A nanobody against a bacterial XRE family transcriptional regulator

A tryptophan in one of the target's helices is the landmark of this site, offering a broad aromatic surface among charged and polar neighbours. The target is an XRE family transcriptional regulator from bacteria, and the binder is a nanobody. All structures and binding outcomes here are computed predictions, and none has been measured.

Target sequence: MPTSKRPASDARKVFGIRLREARWERDLTLEDVAEKADMNWSYIAQVERGERNVSIDNLAALADAVDMALPDLLQPLPAGTDDQKTQAVSKKKKQTNG

Starting nanobody: EVQLQESGGGLVQAGGSLRLSCAASGRAFSDYIMGWFRQAPGKEREFVAEISTSGRITYYADSVKGRFTISRDNAKNTVYLQMNSLKPEDTAVYYCAAIDRRDPDDLYWGQGTQVTVSS

In silico complex, binder last:
């Protein structure tokens, strides 16, 4: 593998953001996804932050846990737009979760 | 907003024990997953232990399993780290962390407490 061209983060960051969006849209906590995916929530949190090199089987399990097809969670992010959507969903979550 | 304050650090001989405490301000403590991290001089901050919102599930770094125990008291808004069989390699500043169970980027850190283990 060409190591100088493989940013550890591009696919990790895309999946993490998409996973979080899907989870938030379904009003699921890290603990809810952990139960469905049979994974600990610290691992899922690291995945959502783009900090883990995730096996394809774990990616598939996480996609199933949030009722998404895996390719949909790997769609490239438009610059800036998904950050705004993610922040807006987080604000809405705090307003509704009180 | 969550504010975290660690206490209980100090100097201890190898083989000894310390108990760290982390007091959280805020009414939402029970919504946070709590953890302990540490940073030795010249090293990156590393994970030590974490505990679920209810306190029923814990997770530990391999380097501390069997020696450290994390616990929480939600009535007192406090998380603890019992550190036994301390080694010089455990010398670090220990940080308490609170992570929102819904938004892992909603992460708060304490100021840290120094633990020094002398040989």

Residues are numbered sequentially along each chain, without an antibody numbering scheme. In the starting model, the binder's Ile33 in CDR1 and Glu50 and Ser52 in CDR2 gather around that tryptophan, the target's Trp41. CDR3 reaches across to the target's Arg20, Arg23, Trp24 and the stretch from Asp27 to Glu31. Each mutant is made from the best design so far and compared with it.

1. Leucine in place of Ile57 in CDR2, with glycine in place of Asp105 in CDR3, leaves the nanobody a weaker predicted binder. Ile57 only grazes the target's Trp41, while Asp105 forms a salt bridge with the target's Arg20. Glycine cannot supply that charge and may also loosen the loop. This is a plausible cause, but the mutant has no reliable modelled placement and the two changes cannot be separated. The starting design stays.

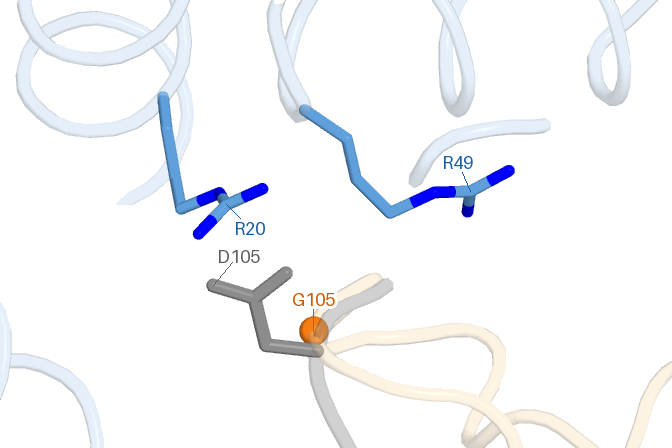
Glycine in place of Asp105, overlaid on the earlier pose near Arg20 and Arg49, with the old side chain gray, the new residue orange and the target's residues blue. Only one of the repeated predictions is pictured each time, with dashes for its possible hydrogen bonds; the description keeps to bonds found in a majority of the models.

2. With valine in place of Ile51 in CDR2 and glutamate in place of Asp105, the predicted interaction with the target benefits. Position 51 hardly meets the target's Trp41 in either form. Glu105 keeps the salt bridge to the target's Arg20 and now lies against both Arg20 and Arg49, while the binder's Pro104 gains contact with the target's Glu48. A longer acidic side chain seems suited to these arginines, though valine may contribute too. Both changes are carried forward.

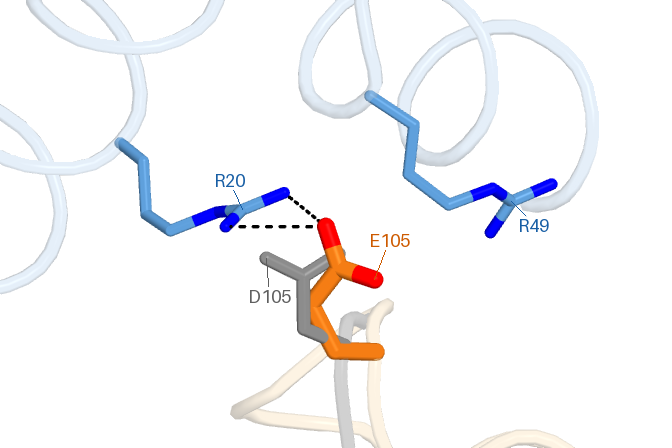
Glutamate in place of Asp105, with the target's Arg20 and Arg49.

3. The effect of lysine in place of Ile33 is a large reduction in predicted binding. Ile33 rests against the target's Glu31 and Trp41, and the mutant cannot be docked with confidence. Although lysine might in principle pair with Glu31, the result suggests that this CDR1 position needs compact nonpolar packing beside the tryptophan ring. Ile33 stays.

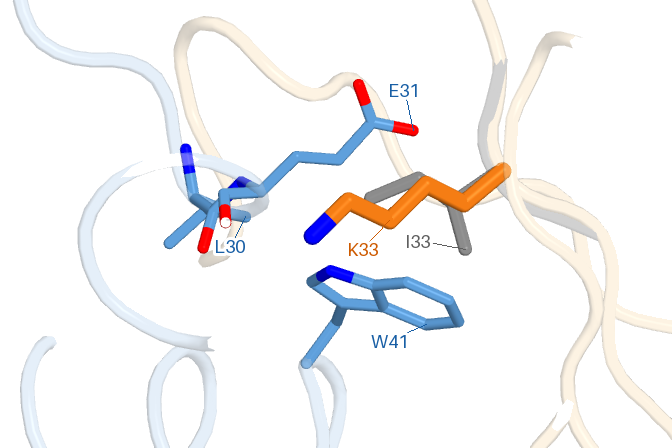
Lysine in place of Ile33, overlaid on the earlier pose beside the target's Leu30, Glu31 and Trp41.

4. What tryptophan in place of Tyr59 in CDR2 and leucine in place of Asp100 in CDR3 do, basically, is reduce predicted binding sharply. Tyr59 lies along the target's Met39, Asn40 and Trp41, whereas Asp100 just brushes the target's Leu30. No dependable complex emerges. The larger ring may crowd its site, or losing the aspartate may disturb CDR3; both changes are dropped.

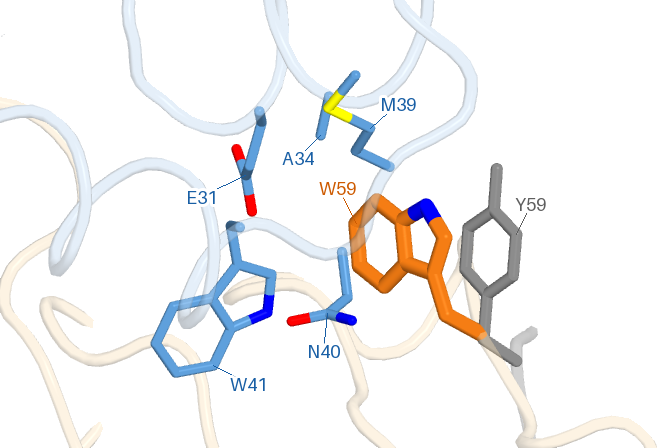
Tryptophan in place of Tyr59, with the target's Ala34, Met39, Asn40 and Trp41.

5. Glutamate in place of Arg102 in CDR3 leaves a much weaker binder in the prediction. Arg102 makes backbone hydrogen bonds with the target's Arg23 and Trp24, leans on Trp24 and forms a salt bridge with Asp27. The mutant's position on the target is uncertain. Reversing the charge puts an acid near the target's Asp27, so repulsion is a reasonable inference. The change is not kept.

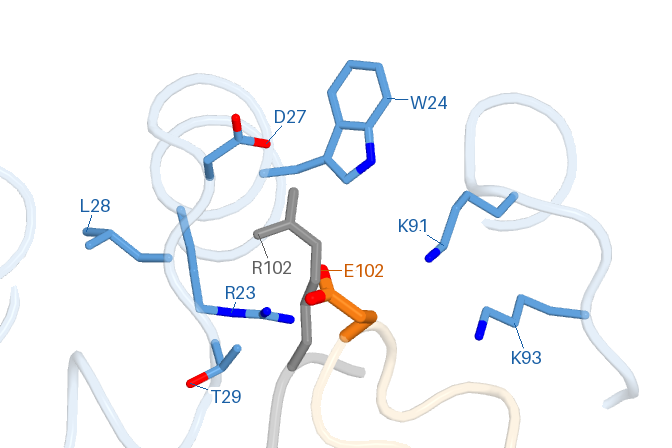
Glutamate in place of Arg102, with the target's Arg23, Trp24, Asp27 and Thr29.

6. With phenylalanine in place of Tyr59, the modelled interaction is essentially unaffected. The pose shifts, but the new ring meets the target's Met39, Asn40 and Trp41 just as tyrosine does. In this design the ring appears to do the work, with little need for the hydroxyl. With no gain, Tyr59 stays.

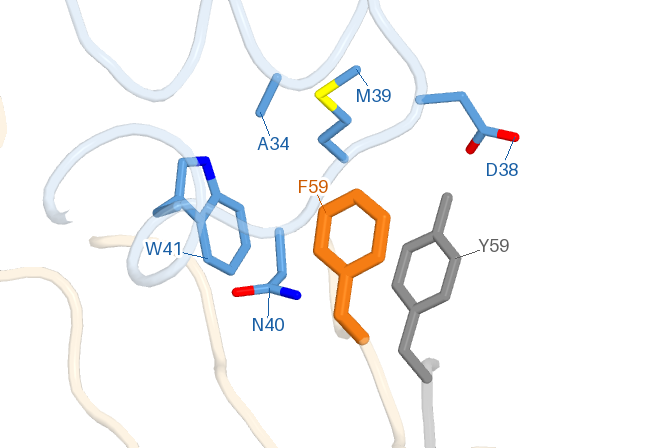
Phenylalanine in place of Tyr59, with the target's Met39, Asn40 and Trp41.

7. The combined effect of phenylalanine in place of Ile57 and glycine in place of Asp103 in CDR3 is a steep reduction in expected binding. In the best design so far, Ile57 sits against the target's Trp41 and Asp103 against the target's Trp24. The mutant finds no convincing pose. Added bulk at one tryptophan or a missing side chain at the other could be responsible, and neither change is retained.

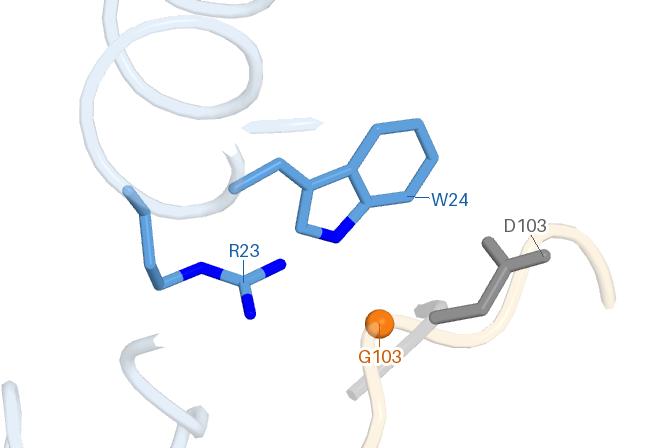
Glycine in place of Asp103, overlaid on the earlier pose near the target's Arg23 and Trp24.

8. Tyrosine in place of Ser52 in CDR2, together with phenylalanine in place of Arg102, cuts predicted binding heavily. Ser52 is a small residue directly against the target's Trp41, where a tyrosine may not fit. Phenylalanine brings a rigid ring to the spot where Arg102 meets the target's Arg23, Trp24 and Asp27. Without a trustworthy model of the complex, the loss cannot be assigned to either, and both are discarded.

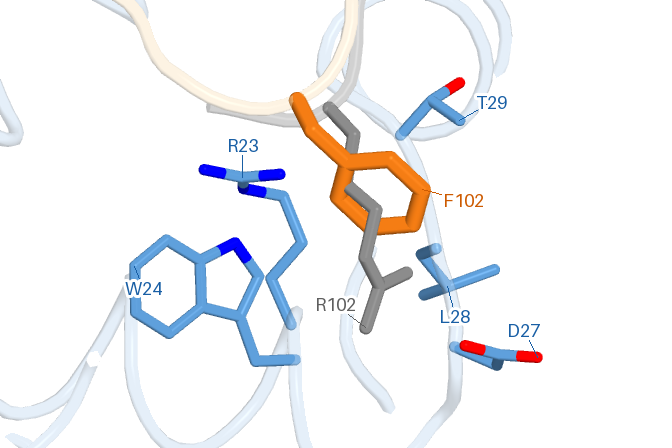
Phenylalanine in place of Arg102, with the target's Arg23, Trp24, Asp27 and Thr29.

9. Glutamate in place of Tyr59 leaves the nanobody a far weaker predicted binder. The ring that covers the target's Met39, Asn40 and Trp41 is gone, and no clear binding mode remains. Since phenylalanine is tolerated in the same background, the likely problem is trading a flat aromatic surface for a flexible, charged group. Tyr59 stays.

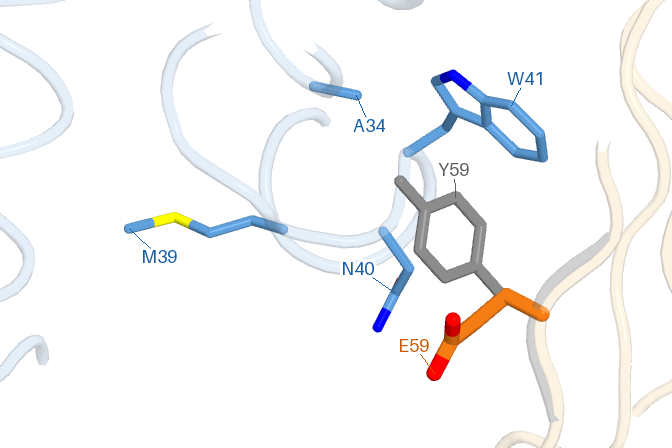
Glutamate in place of Tyr59, overlaid on the earlier pose beside the target's Ala34, Met39, Asn40 and Trp41.

10. With methionine in place of Ile57 and glutamine in place of Glu105, the predicted interaction suffers badly. Glutamine has glutamate's reach but lacks the charge for a salt bridge with the target's Arg20, and methionine replaces a branched contact on the target's Trp41. The mutant cannot be placed reliably. The loss echoes the first mutant, but both alter position 57 while removing the acid, so the case for the charge remains indirect. Neither change is kept.

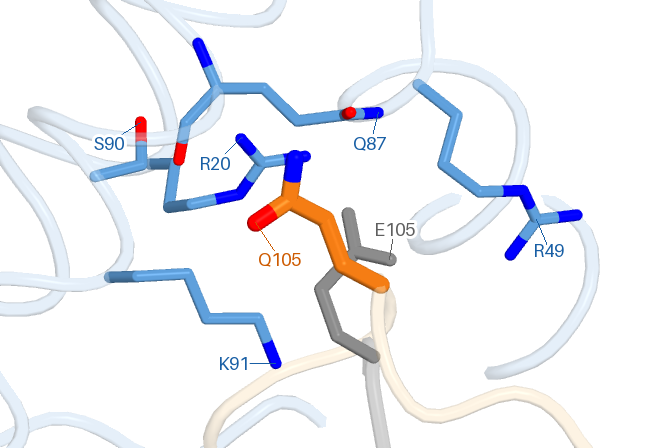
Glutamine in place of Glu105, with the target's Arg20 and Arg49.

11. The effect of phenylalanine in place of Asp103, judged against the best design so far, is a large reduction in computed binding. Asp103 touches the target's Trp24, which might seem a natural partner for an aromatic ring, yet no credible pose results. That contact alone does not explain the loss; the aspartate may help shape CDR3, or the ring may lack room. Asp103 stays.

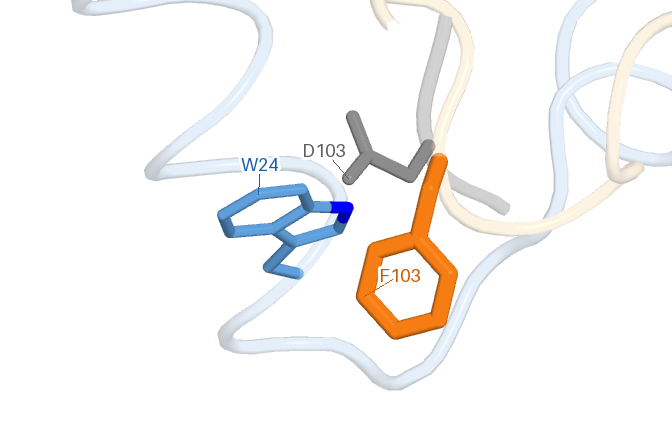
Phenylalanine in place of Asp103, overlaid on the earlier pose beside the target's Trp24.

12. What lysine in place of Arg101 in CDR3 and asparagine in place of Asp103 do is lower predicted binding greatly. Arg101 lies on the target's Thr29, shares a backbone-to-backbone hydrogen bond with Leu30 and forms a salt bridge with Glu31. Lysine keeps the charge but lacks arginine's broad hydrogen-bonding end, while asparagine keeps aspartate's shape beside the target's Trp24 but lacks its charge. The modelled placement becomes unreliable, and either difference could be why. Both changes are dropped.

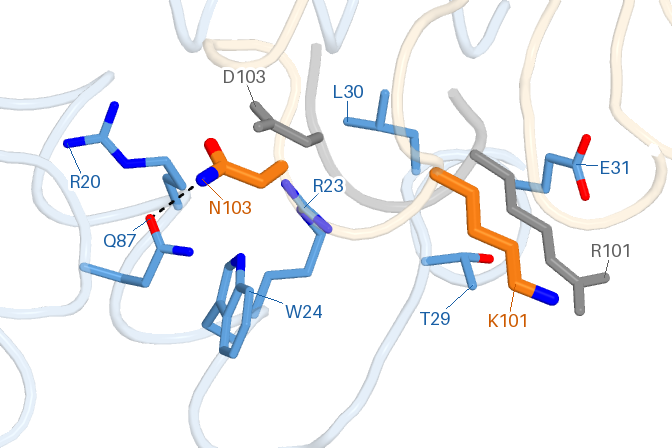
Lysine in place of Arg101 and asparagine in place of Asp103, with the target's Trp24, Thr29, Leu30 and Glu31.

13. Leucine in place of Ile99 in CDR3 leaves the nanobody a much stronger predicted binder. Isoleucine meets only the target's Leu30, whereas leucine reaches Leu30, Trp41 and Ala45. The two side chains are the same size, but leucine branches one carbon farther from the backbone, which apparently fits this nonpolar patch better. Leu99 is carried forward.

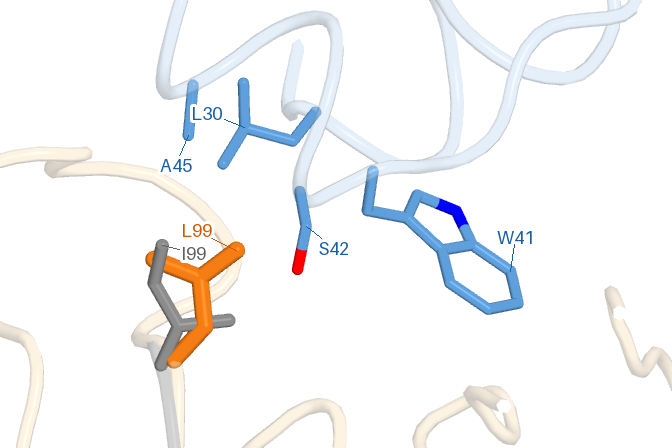
Leucine in place of Ile99, with the old binder overlaid on the new pose and the target's Leu30, Trp41, Ser42 and Ala45 shown.

14. With leucine in place of both Val51 and Pro104, the expected interaction suffers severely. Val51 is marginal to the target's Trp41. Pro104, in CDR3, nestles against the target's Arg20, Ala45 and Glu48 and has a backbone hydrogen bond with Arg49. The mutant has no well-defined pose. Losing proline's compact, loop-stiffening ring is the likelier cause, though it is not tested alone. Val51 and Pro104 stay.

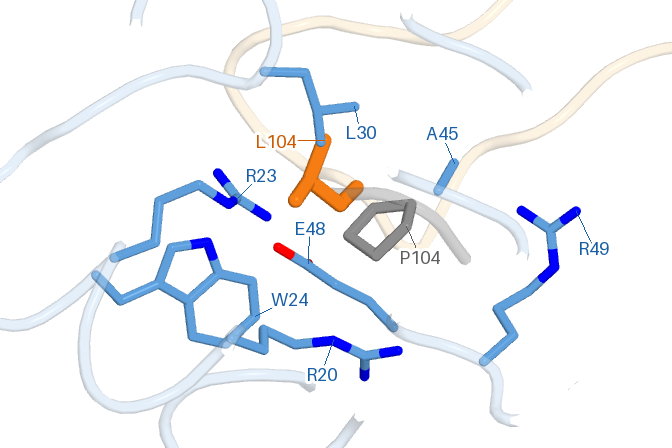
Leucine in place of Pro104, overlaid on the earlier pose among the target's Arg20, Ala45, Glu48 and Arg49.

15. The effect of lysine in place of Leu99 is a major reduction in predicted binding. The target's Leu30, Trp41 and Ala45, which surround the leucine, offer no opposite charge, and the complex can no longer be modelled with confidence. Burying a charged amine there is probably costly, consistent with both isoleucine and leucine being accommodated. Leu99 stays.

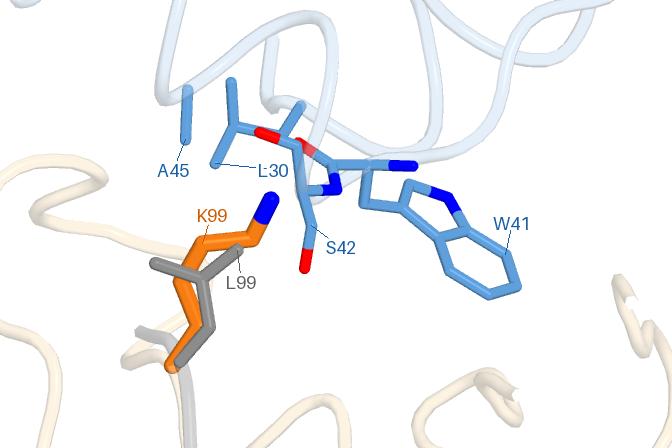
Lysine in place of Leu99, overlaid on the earlier pose near the target's Leu30, Trp41, Ser42 and Ala45.

16. What leucine in place of both Ile33 and Arg102 does is boost predicted binding. Leu33 keeps the contacts with the target's Glu31 and Trp41. Leu102 gives up the salt bridge to the target's Asp27 but retains the backbone hydrogen bonds with Arg23 and Trp24, and settles against Thr29 and Gln95. Elsewhere, the binder's Glu50 gains contact with the target's Asn40 and a hydrogen bond to Trp41, while Leu99 loses touch with Trp41. Neither change can take sole credit, but the Asp27 salt bridge appears dispensable, supporting repulsion as the trouble with glutamate at 102. Both are carried forward.

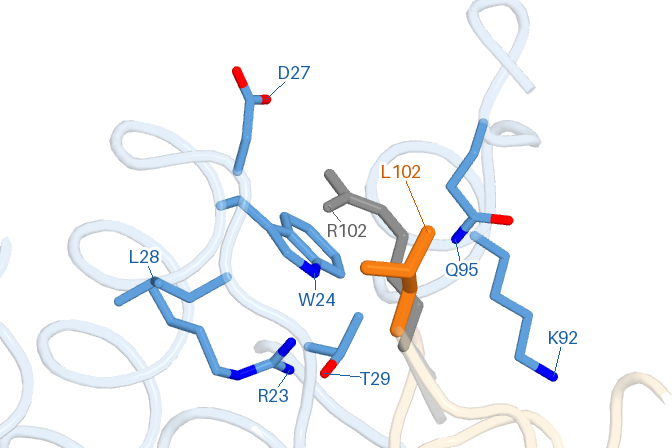
Leucine in place of Arg102, with the target's Arg23, Trp24, Asp27, Thr29 and Gln95.

17. Isoleucine in place of Leu33, with phenylalanine in place of Tyr59, leaves a far weaker predicted binder. Position 33 still meets the target's Glu31 and Trp41, and the ring at 59 trades the target's Ala34 for Asp38 while keeping Met39, Asn40 and Trp41. The binder's Leu99 regains Trp41, but Glu50 loses its Asn40 contact and its newly gained hydrogen bond to Trp41. That loss may matter, although the contacts do not fully explain so large a drop. Ile33 and Phe59 are tolerated together in the sixth mutant, so their cost seems to depend on the surrounding sequence. Both changes are dropped.

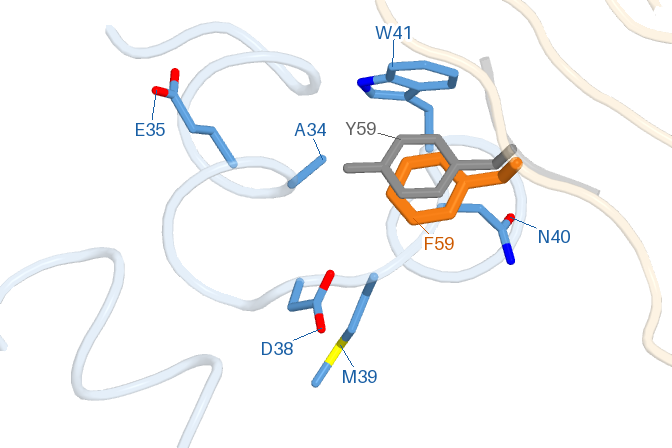
Phenylalanine in place of Tyr59, with the target's Ala34, Asp38, Met39, Asn40 and Trp41.

The best design overall is the sixteenth mutant, which differs from the start by Leu33, Val51, Leu99, Leu102 and Glu105. Its interface is modelled with confidence, and its predicted binding is far better than the starting design's.

Final nanobody: EVQLQESGGGLVQAGGSLRLSCAASGRAFSDYLMGWFRQAPGKEREFVAEVSTSGRITYYADSVKGRFTISRDNAKNTVYLQMNSLKPEDTAVYYCAALDRLDPEDLYWGQGTQVTVSS

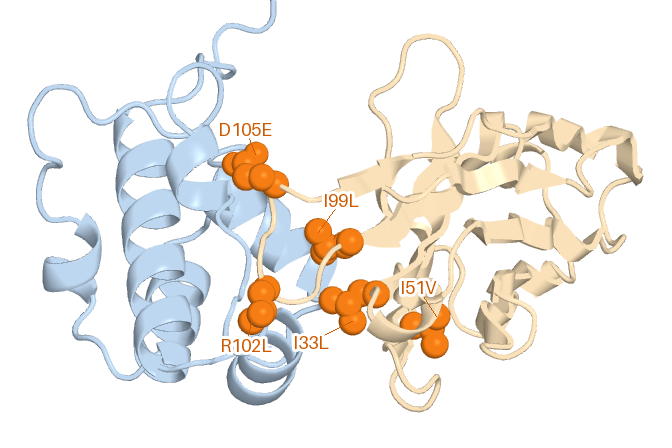
The whole final complex, with the target pale blue, the binder pale orange and the side chains that differ from the start as orange spheres.

The predictions favor a binder that surrounds the target's Trp41 with closely fitted side chains: leucine at 33, serine at 52, isoleucine at 57 and tyrosine at 59, with Glu50 hydrogen bonding to the target's Trp41 and Ser42. In CDR3, they favor leucine at 99 against the target's Leu30 and Ala45, the clearest gain from a single change. Arg101 pairs with the target's Glu31, Asp103 lies beside Trp24, Pro104 fits against Ala45 and its neighbours, and Glu105 faces Arg20 and Arg49. Position 102 keeps its backbone hydrogen bonds with an uncharged leucine. The preferences at 52, 57, 101, 104 and 105, like those for leucine at 33 and 102, rest on paired changes and are less certain.

The predictions most clearly disfavor lysine at 33 or 99, glutamate at 59 or 102, and phenylalanine at 103. Every mutant that introduces a larger aromatic ring, removes the acid at 105 or replaces Asp103 also fares worse. On this target, the predicted gains come from modest nonpolar side chains in the right shape and charges that face an opposite partner.